The target is a C-type lectin domain-containing protein from Diabrotica, possibly just one domain of it.

Target sequence: MFRLFEALLLLCVWQLVYISDASPQFGISKIGVSWIEAVQYCKSNSWQLVKIENKEKNDAIAKFLLERSVVHPGEAVWTSGTKRTNGTKWRWIDGKDVTFTNWNTGEPNNKRGDLSCISVYRSKSGVAVWDDVPCEASDVKYYPLCEKELCFLLS

Starting minibinder: MDFDDEDSPNDPMLREFLKMLKKFGKKNGLSKETKKKFRNYFILAQAVGDPDDFGIDEYFGIDEEEMELVEELLEQYAEKMEKKLQ

A model of the two together, with the target as the first chain:
């Protein structure tokens, strides 16, 4: 009998064996979506919305956005970063605190205790800069930016 | 990597959950707003590391009565999906 936990463990091991190859680091779809739709989109592809844990990864994202012609103004990408209702700390979707940041000047500036999500665009200086926006924002096109899902049982 | 926009991934797990949510919502008299909360709960719960620690209920404004109902639905979903893996 195959239990759900055992099935998840087998998939996790299988990912480690097959995803260790030189696969693309990031994936994107140029369809504007809400944050929760971006979460679902990455998960449906067996990836996850990106976390940005350090400057090196932030710089890699800037390069990726350039290569895919994601242009500011008008376009941005969702990350997995969000702030809980009435919370003061940003967390990634895996529950870890956001410690590295690269907020654009004046950010975060959300005045309300509503849900806020981290979006990213490539500035004119070529840097991936962060903005806090409502998770349902559609003032520009927000694309799901995905990365390969880490096996959370082993992370 | 660019995903194919015209062939957006189909998510059979979400599709099955939504079928069950439709029937469950009719049986329990759930509003359209509550069903949207339960859909969002399912999506985020599948993506976070620890749904309880993340506080998904507070995140989507799911009250205590609604929480009991979504947990019941998730238990039914888990049983159904376990049978499909046999």
């Amino acid at each position: 009998m195959f239990r759900l936990f055992e099935a998840l463990l087998l998939l996790c091991v299988w990912q480690l064996v097959y995803i260790s190859d030189a696969s693309p680091q990031f994936g994107i779809s140029k369809i504007g979506v809400s944050w929760i739709e971006a979460v679902q989109y990455c998960k449906s592809n067996s990836w996850q919305l990106v976390k940005i844990e350090n400057k090196e990864k932030n710089d890699a994202i800037a390069k990726f956005l350039l290569e895919r012609s994601v242009v500011h103004p008008g376009e941005a990408v969702w990350t997995s970063g969000t702030k809980r209702t009435n919370g003061t700390k940003w967390r990634w979707i895996d529950g870890k605190d956001v410690t590295f940041t690269n907020w654009n000047t004046g950010e975060p500036n959300n005045k309300r205790g509503d849900l806020s999500c981290i979006s990213v665009y490539r500035s004119k200086s070529g840097v991936a800069v962060w903005d806090d926006v409502p998770c349902e924002a559609s003032d520009v096109k927000y694309y799901p930016l995905c990365e390969k899902e880490l096996c959370f049982l082993l992370s | 990597m660019d995903f194919d926009d015209e062939d957006s991934p189909n998510d059979p797990m979400l599709r099955e959950f939504l079928k069950m949510l439709k029937k469950f919502g009719k049986k329990n008299g759930l509003s359209k707003e509550t069903k949207k909360k339960f859909r969002n709960y399912f999506i985020l719960a599948q993506a976070v590391g620890d749904p309880d620690d993340f506080g998904i209920d507070e995140y989507f404004g799911i009250d205590e009565e609604e929480m009991e109902l979504v947990e019941e639905l998730l238990e039914q979903y888990a049983e159904k999906m376990e049978k499909k893996l046999q």

All structures and effects on binding here are computed estimates, untested by experiment.

## Candidate 1: positions 9 and 46

Q: What happens when the binder gets P9->T in a loop and Q46->A in helix 2?

A: The pair is predicted to be harmless, and the starting design remains the running best. The binder's P9 rests against the target's Y41 and S44, while threonine finds no lasting partner. Position 46 only grazes the target's K43 either way. Neither side chain seems essential here.

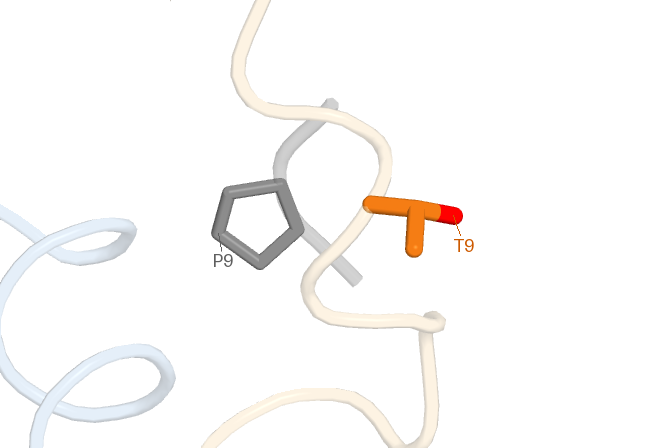
P9->T with the old binder overlaid on the new pose, the old side chain gray and the new orange; target residues, blue in close-ups, are too distant to appear. Only one of the repeated predictions is pictured each time, with dashes for its possible hydrogen bonds; a bond that most other predictions lack is treated as absent in the text.

## Candidate 2: positions 3 and 14

Q: What about F3->W in the binder's opening loop, with L14->Y in helix 1?

A: Predicted affinity rises sharply, making this the running best. Tryptophan keeps phenylalanine's contacts, including the target's I28, Y41 and W47, and adds a hydrogen bond to N45, something phenylalanine's ring cannot donate. Tyrosine, like leucine, lies against the target's Q40. Elsewhere, the binder's F60 reaches the target's L115, and D53 loses its salt bridge to the target's R91. Either swap could drive the gain.

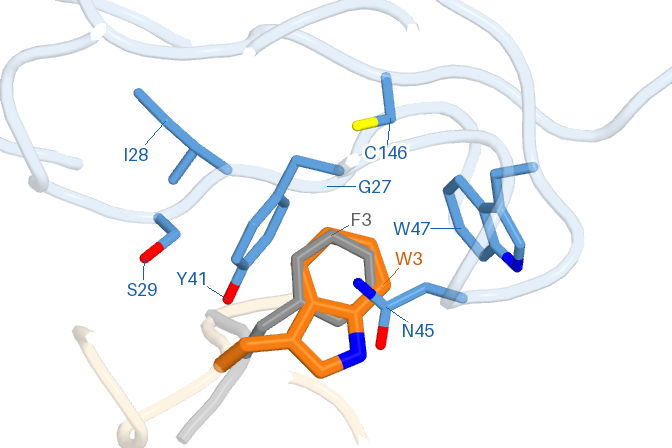
F3->W beside the target's I28, Y41, N45 and W47.

## Candidate 3: positions 46 and 54

Q: How does Q46->A fare alongside the loop swap F54->Y?

A: This candidate is predicted to bind far worse and is dropped. Tyrosine's hydroxyl allows a new hydrogen bond to the target's T82, but alanine gives up a backbone hydrogen bond and close contact with the target's K43. The binder's D11 also loses its bond to the target's S44. Since Q46->A was tolerated earlier, suspicion leans toward tyrosine, although the surrounding design has changed.

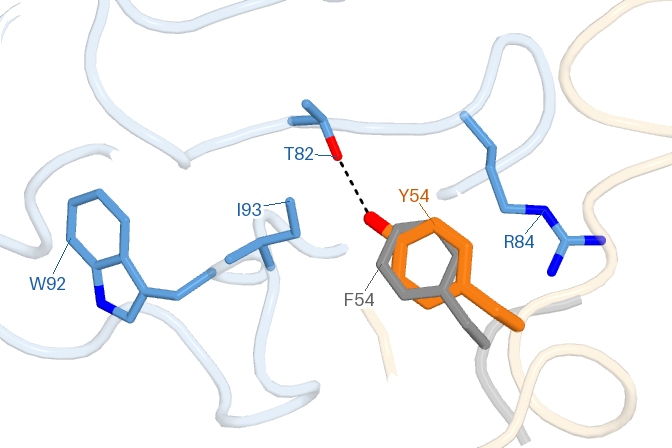
F54->Y near the target's T82, R84, W92 and I93.

## Candidate 4: positions 43 and 47

Q: What do I43->A and A47->N do to the binder's helix 2?

A: They are predicted to diminish binding greatly, so neither stays. In the running best, I43 nestles against I36, V39 and Q40 on a target helix, and A47 skims the target's V39 and I93. Less bulk and more polarity plausibly suit this greasy patch poorly, but the new complex is too uncertain to read contacts from.

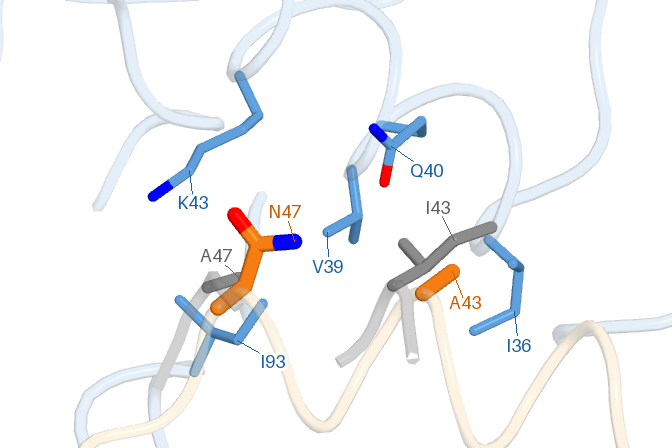
I43->A and A47->N with the target's I36, V39, Q40, K43 and I93.

## Candidate 5: positions 14 and 54

Q: Where do Y14->H and F54->I take the binder?

A: Predicted affinity falls steeply, and the running best stands. Histidine still touches the target's Q40, and position 54 keeps its backbone hydrogen bond to the target's R84. However, the binder's D11 loses its hydrogen bonds to the target's Q40 and S44. The smaller side chains may unsettle the fit indirectly.

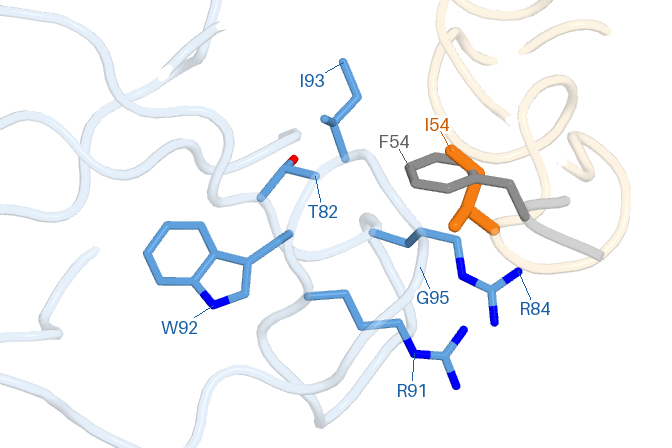
F54->I near the target's T82, R84, R91 and I93.

## Candidate 6: positions 40 and 60

Q: What comes of N40->R in helix 2 and F60->L in helix 3?

A: The combination is predicted to be very harmful and is discarded. Arginine keeps contact with the target's I36 and forms a salt bridge with E136, but the binder's K36 loses its own bridge to that glutamate. Leucine also abandons phenylalanine's contacts with the target's I36 and L115. The design apparently trades one charge pair for another while shedding hydrophobic contact.

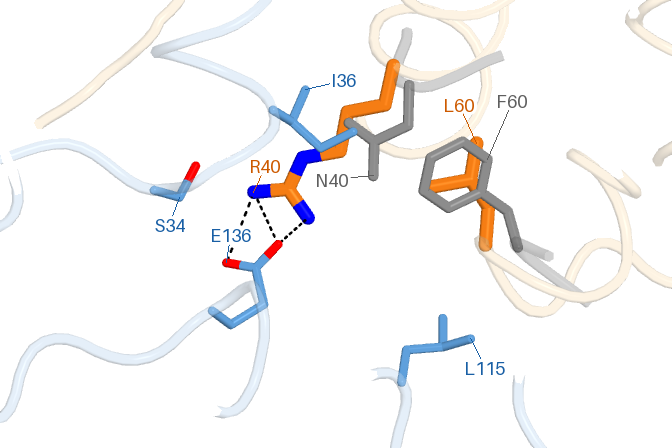
N40->R and F60->L with the target's I36, L115 and E136.

## Candidate 7: positions 2 and 46

Q: How does the binder respond to D2->Y near its N-terminus, plus Q46->A?

A: It is predicted to bind worse, so both swaps are left behind. Aspartate's salt bridge with the target's R68 gives way to a hydrogen bond, and tyrosine's ring meets the target's F64 and R68. A46 keeps only the backbone bond to the target's K43. The ring may not repay these losses.

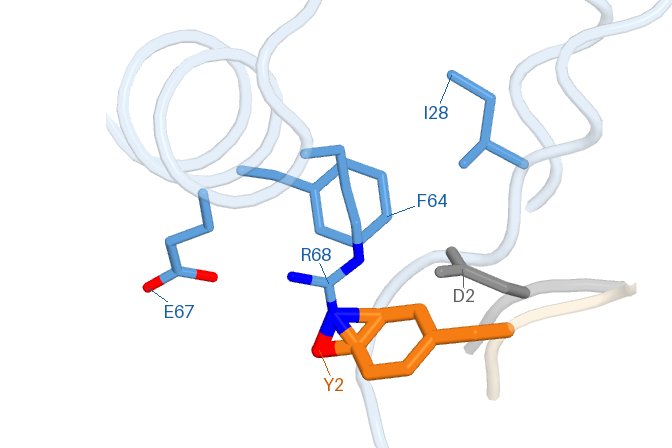
D2->Y beside the target's F64 and R68.

## Candidate 8: positions 3 and 48

Q: What follows from the loop swaps W3->F and V48->A?

A: Predicted affinity falls, leaving the running best unchanged. Phenylalanine occupies the same site without the hydrogen bond to the target's N45, and alanine hardly reaches the target's I93, which valine covered. Either loss could matter, and the returning salt bridge from D53 to the target's R91 apparently cannot compensate.

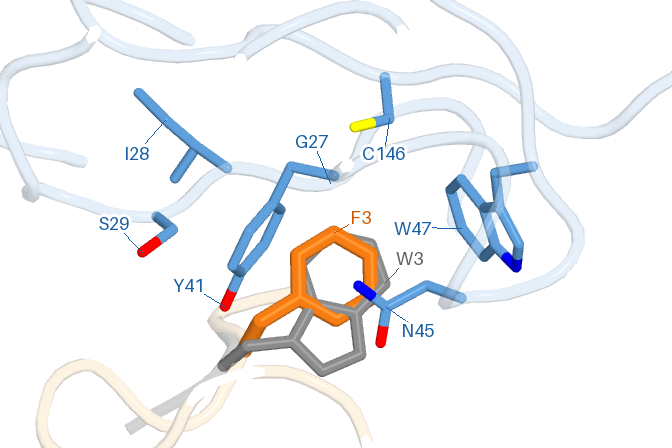
W3->F beside the target's I28, Y41, N45 and W47.

## Candidate 9: positions 2 and 47

Q: And D2->P combined with A47->E?

A: Together they are predicted to diminish binding severely, and both are dropped. Proline loses aspartate's salt bridge to the target's R68. Glutamate gains one with the target's K43, but also presses against V39 and I93. Placing a charge beside those hydrophobic residues may be costly, though proline could share the blame.

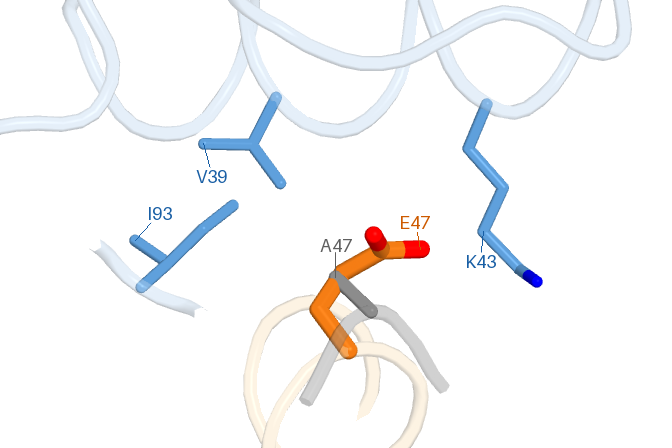
A47->E among the target's V39, K43 and I93.

## Candidate 10: positions 53 and 55

Q: What if one binder loop takes both D53->Q and G55->Q?

A: The swaps are predicted to be harmful and are not kept. Q53 hydrogen-bonds to the target's R91, which aspartate only brushed, while position 55 stays at the fringe of R84. The binder's F54 loses its backbone bond to that R84, and Y59 loses its hold on the target's W35 and T82. The loop may be displacing its neighbors.

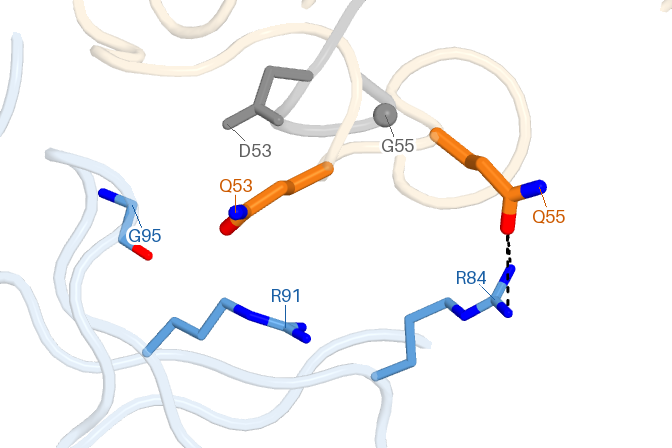
D53->Q and G55->Q near the target's R84, R91 and G95.

## Candidate 11: positions 47 and 53

Q: How do A47->V and D53->E work out?

A: They are predicted to boost binding, and both join the running best. Valine fits against the target's V39, K43 and I93, adding nonpolar bulk where alanine fell short. Glutamate, longer than aspartate, forms a salt bridge with the target's R91 and a backbone hydrogen bond with R84. The binder's Q46 also gains a bond to the target's Q40. Both swaps look sensible, and their contributions cannot be separated.

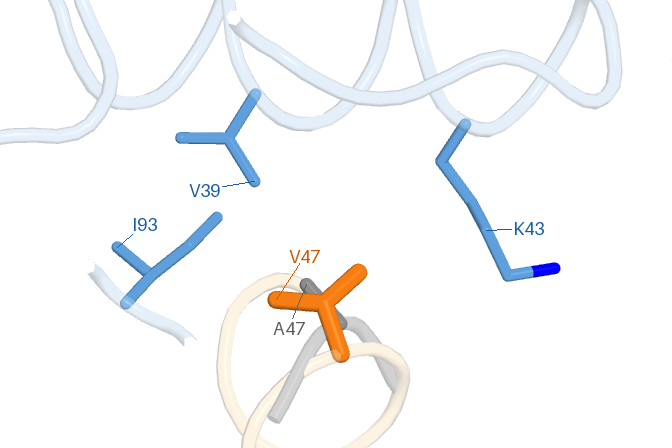
A47->V among the target's V39, K43 and I93.

## Candidate 12: positions 1 and 14

Q: What is the effect of M1->W with Y14->Q?

A: The result is predicted to bind much worse and is set aside. Methionine lies against the target's P24 and W47 and pairs its backbone with F26 and I28. Tryptophan instead lands on the target's E37 as the binder repositions, and D2 and W3 lose contacts too. Q14 still meets the target's Q40. With so much movement, the cause is unclear.

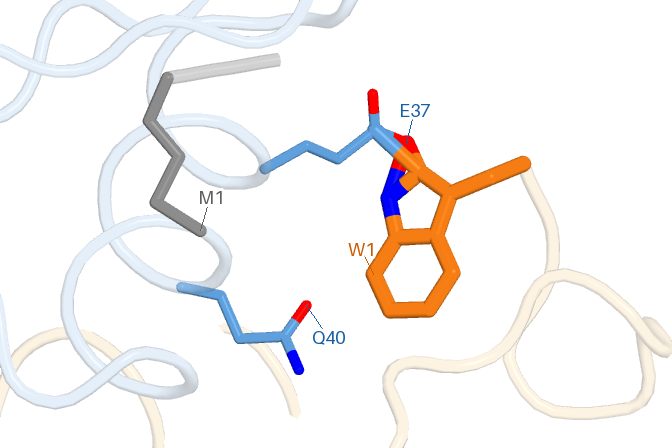
M1->W near the target's E37 and Q40, with the old binder overlaid on the new pose.

## Candidate 13: positions 46 and 59

Q: What about Q46->T, together with Y59->M in helix 3?

A: Predicted affinity holds about level, so the running best stays. Threonine still touches the target's K43 but drops the hydrogen bond to Q40. Methionine retains the target's W35, R84 and L115 while losing tyrosine's bond to T82. New contacts, from the binder's L44 to the target's V39 and from F54 to the target's R91, may balance the losses.

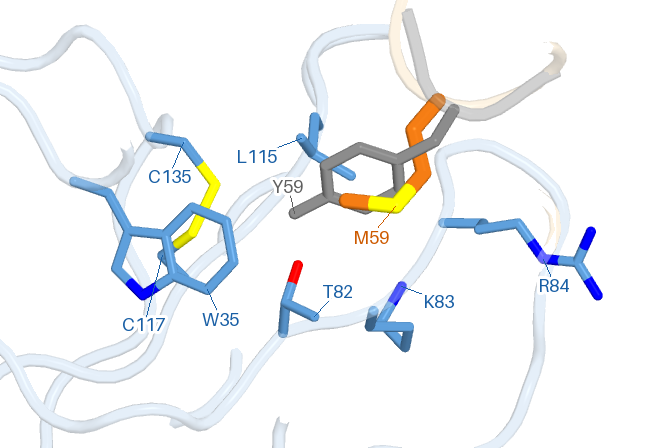
Y59->M near the target's W35, T82, R84 and L115.

## Candidate 14: positions 2 and 43

Q: How does the binder take D2->N and I43->A?

A: Predicted affinity falls a long way, and neither swap is retained. Neutral asparagine touches the target's R68 without a salt bridge. Alanine reaches the target's I36 but leaves V39 and Q40, and the binder's D11 loses its bond to that Q40. Both candidates containing I43->A fare badly, suggesting that isoleucine's bulk matters, though neither isolates it.

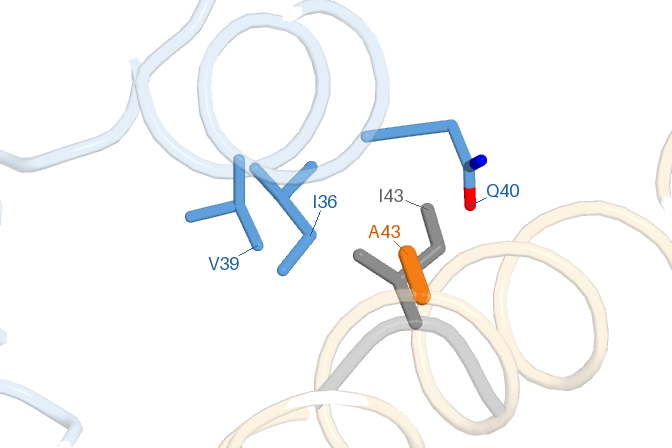
I43->A beside the target's I36, V39 and Q40.

## Candidate 15: positions 3 and 59

Q: What happens when W3->V accompanies Y59->M?

A: This candidate is predicted to bind better and becomes the running best. The binder settles differently: V3 leaves tryptophan's site around the target's Y41 and W47, the binder's M1 lets go of the target's P24, F26 and I28, and M59 keeps only the target's L115. Meanwhile, L44 gains the target's V39 and F54 gains the target's R91. Those gains also appeared in candidate 13 without improvement, so the contacts do not explain this result well.

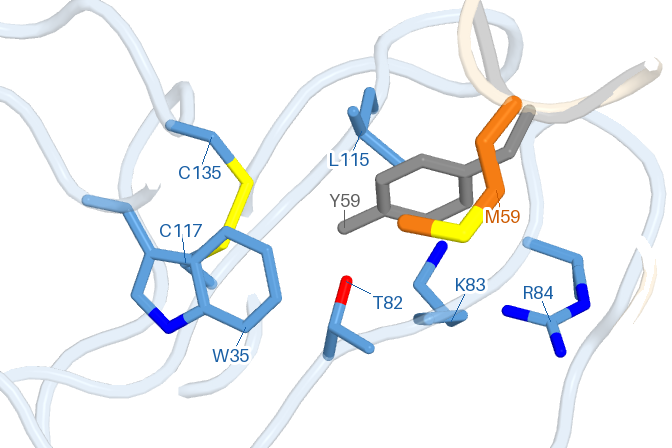
Y59->M shown with the target's W35, T82, R84 and L115.

## Candidate 16: positions 49 and 55

Q: What do the loop swaps G49->P and G55->V change?

A: They are predicted to be harmless but bring no advantage, so they are not adopted. Proline meets the target's D94 and valine leans on the target's R84, where the glycines made little or no contact. These additions may be too peripheral to matter.

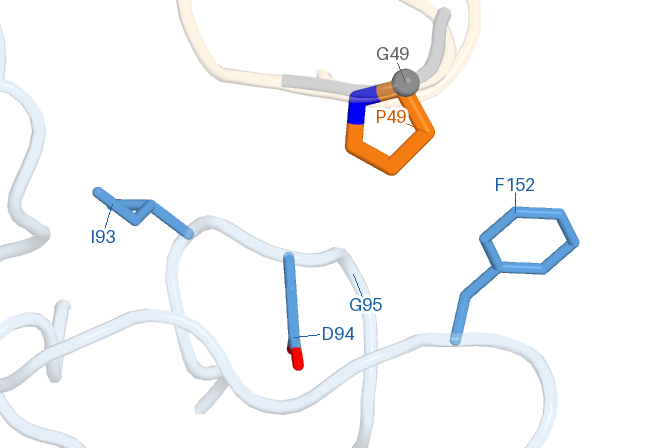
G49->P near the target's I93, D94 and G95.

## What this target wants

Candidate 15 is the overall best, carrying F3->V, L14->Y, A47->V, D53->E and Y59->M relative to the start. It is predicted to bind far better than the starting design, with a confidently modeled interface.

Final sequence: MDVDDEDSPNDPMYREFLKMLKKFGKKNGLSKETKKKFRNYFILAQVVGDPDEFGIDEMFGIDEEEMELVEELLEQYAEKMEKKLQ

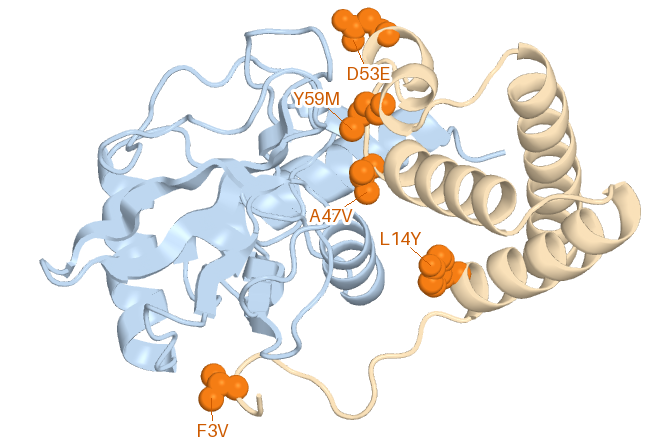
The final complex, with the target pale blue, the binder pale orange and side chains differing from the start as orange spheres.

The predictions favor a hydrophobic center. The binder's I43, L44, V47 and V48 cover the target's W35, I36, V39 and I93, while F54 lies against the target's R91, I93 and G95, and M59 meets L115. Around them, the binder's Y14 rests on the target's Q40, D11 hydrogen-bonds to Q40 and S44, and the positively charged K36 and R39 pair with the target's E136 and E37.

Because swaps come in pairs, advice on single positions is inference. The predictions favor isoleucine at binder position 43, valine at 47, tyrosine at 14, phenylalanine at 54 and glutamate at 53. Position 46 looks more forgiving, and the N-terminal grip appears dispensable in the final pose. They argue against trimming 43 or 48 to alanine, putting polar or charged side chains at 47, or accepting a new hydrogen bond or salt bridge at the cost of established contacts.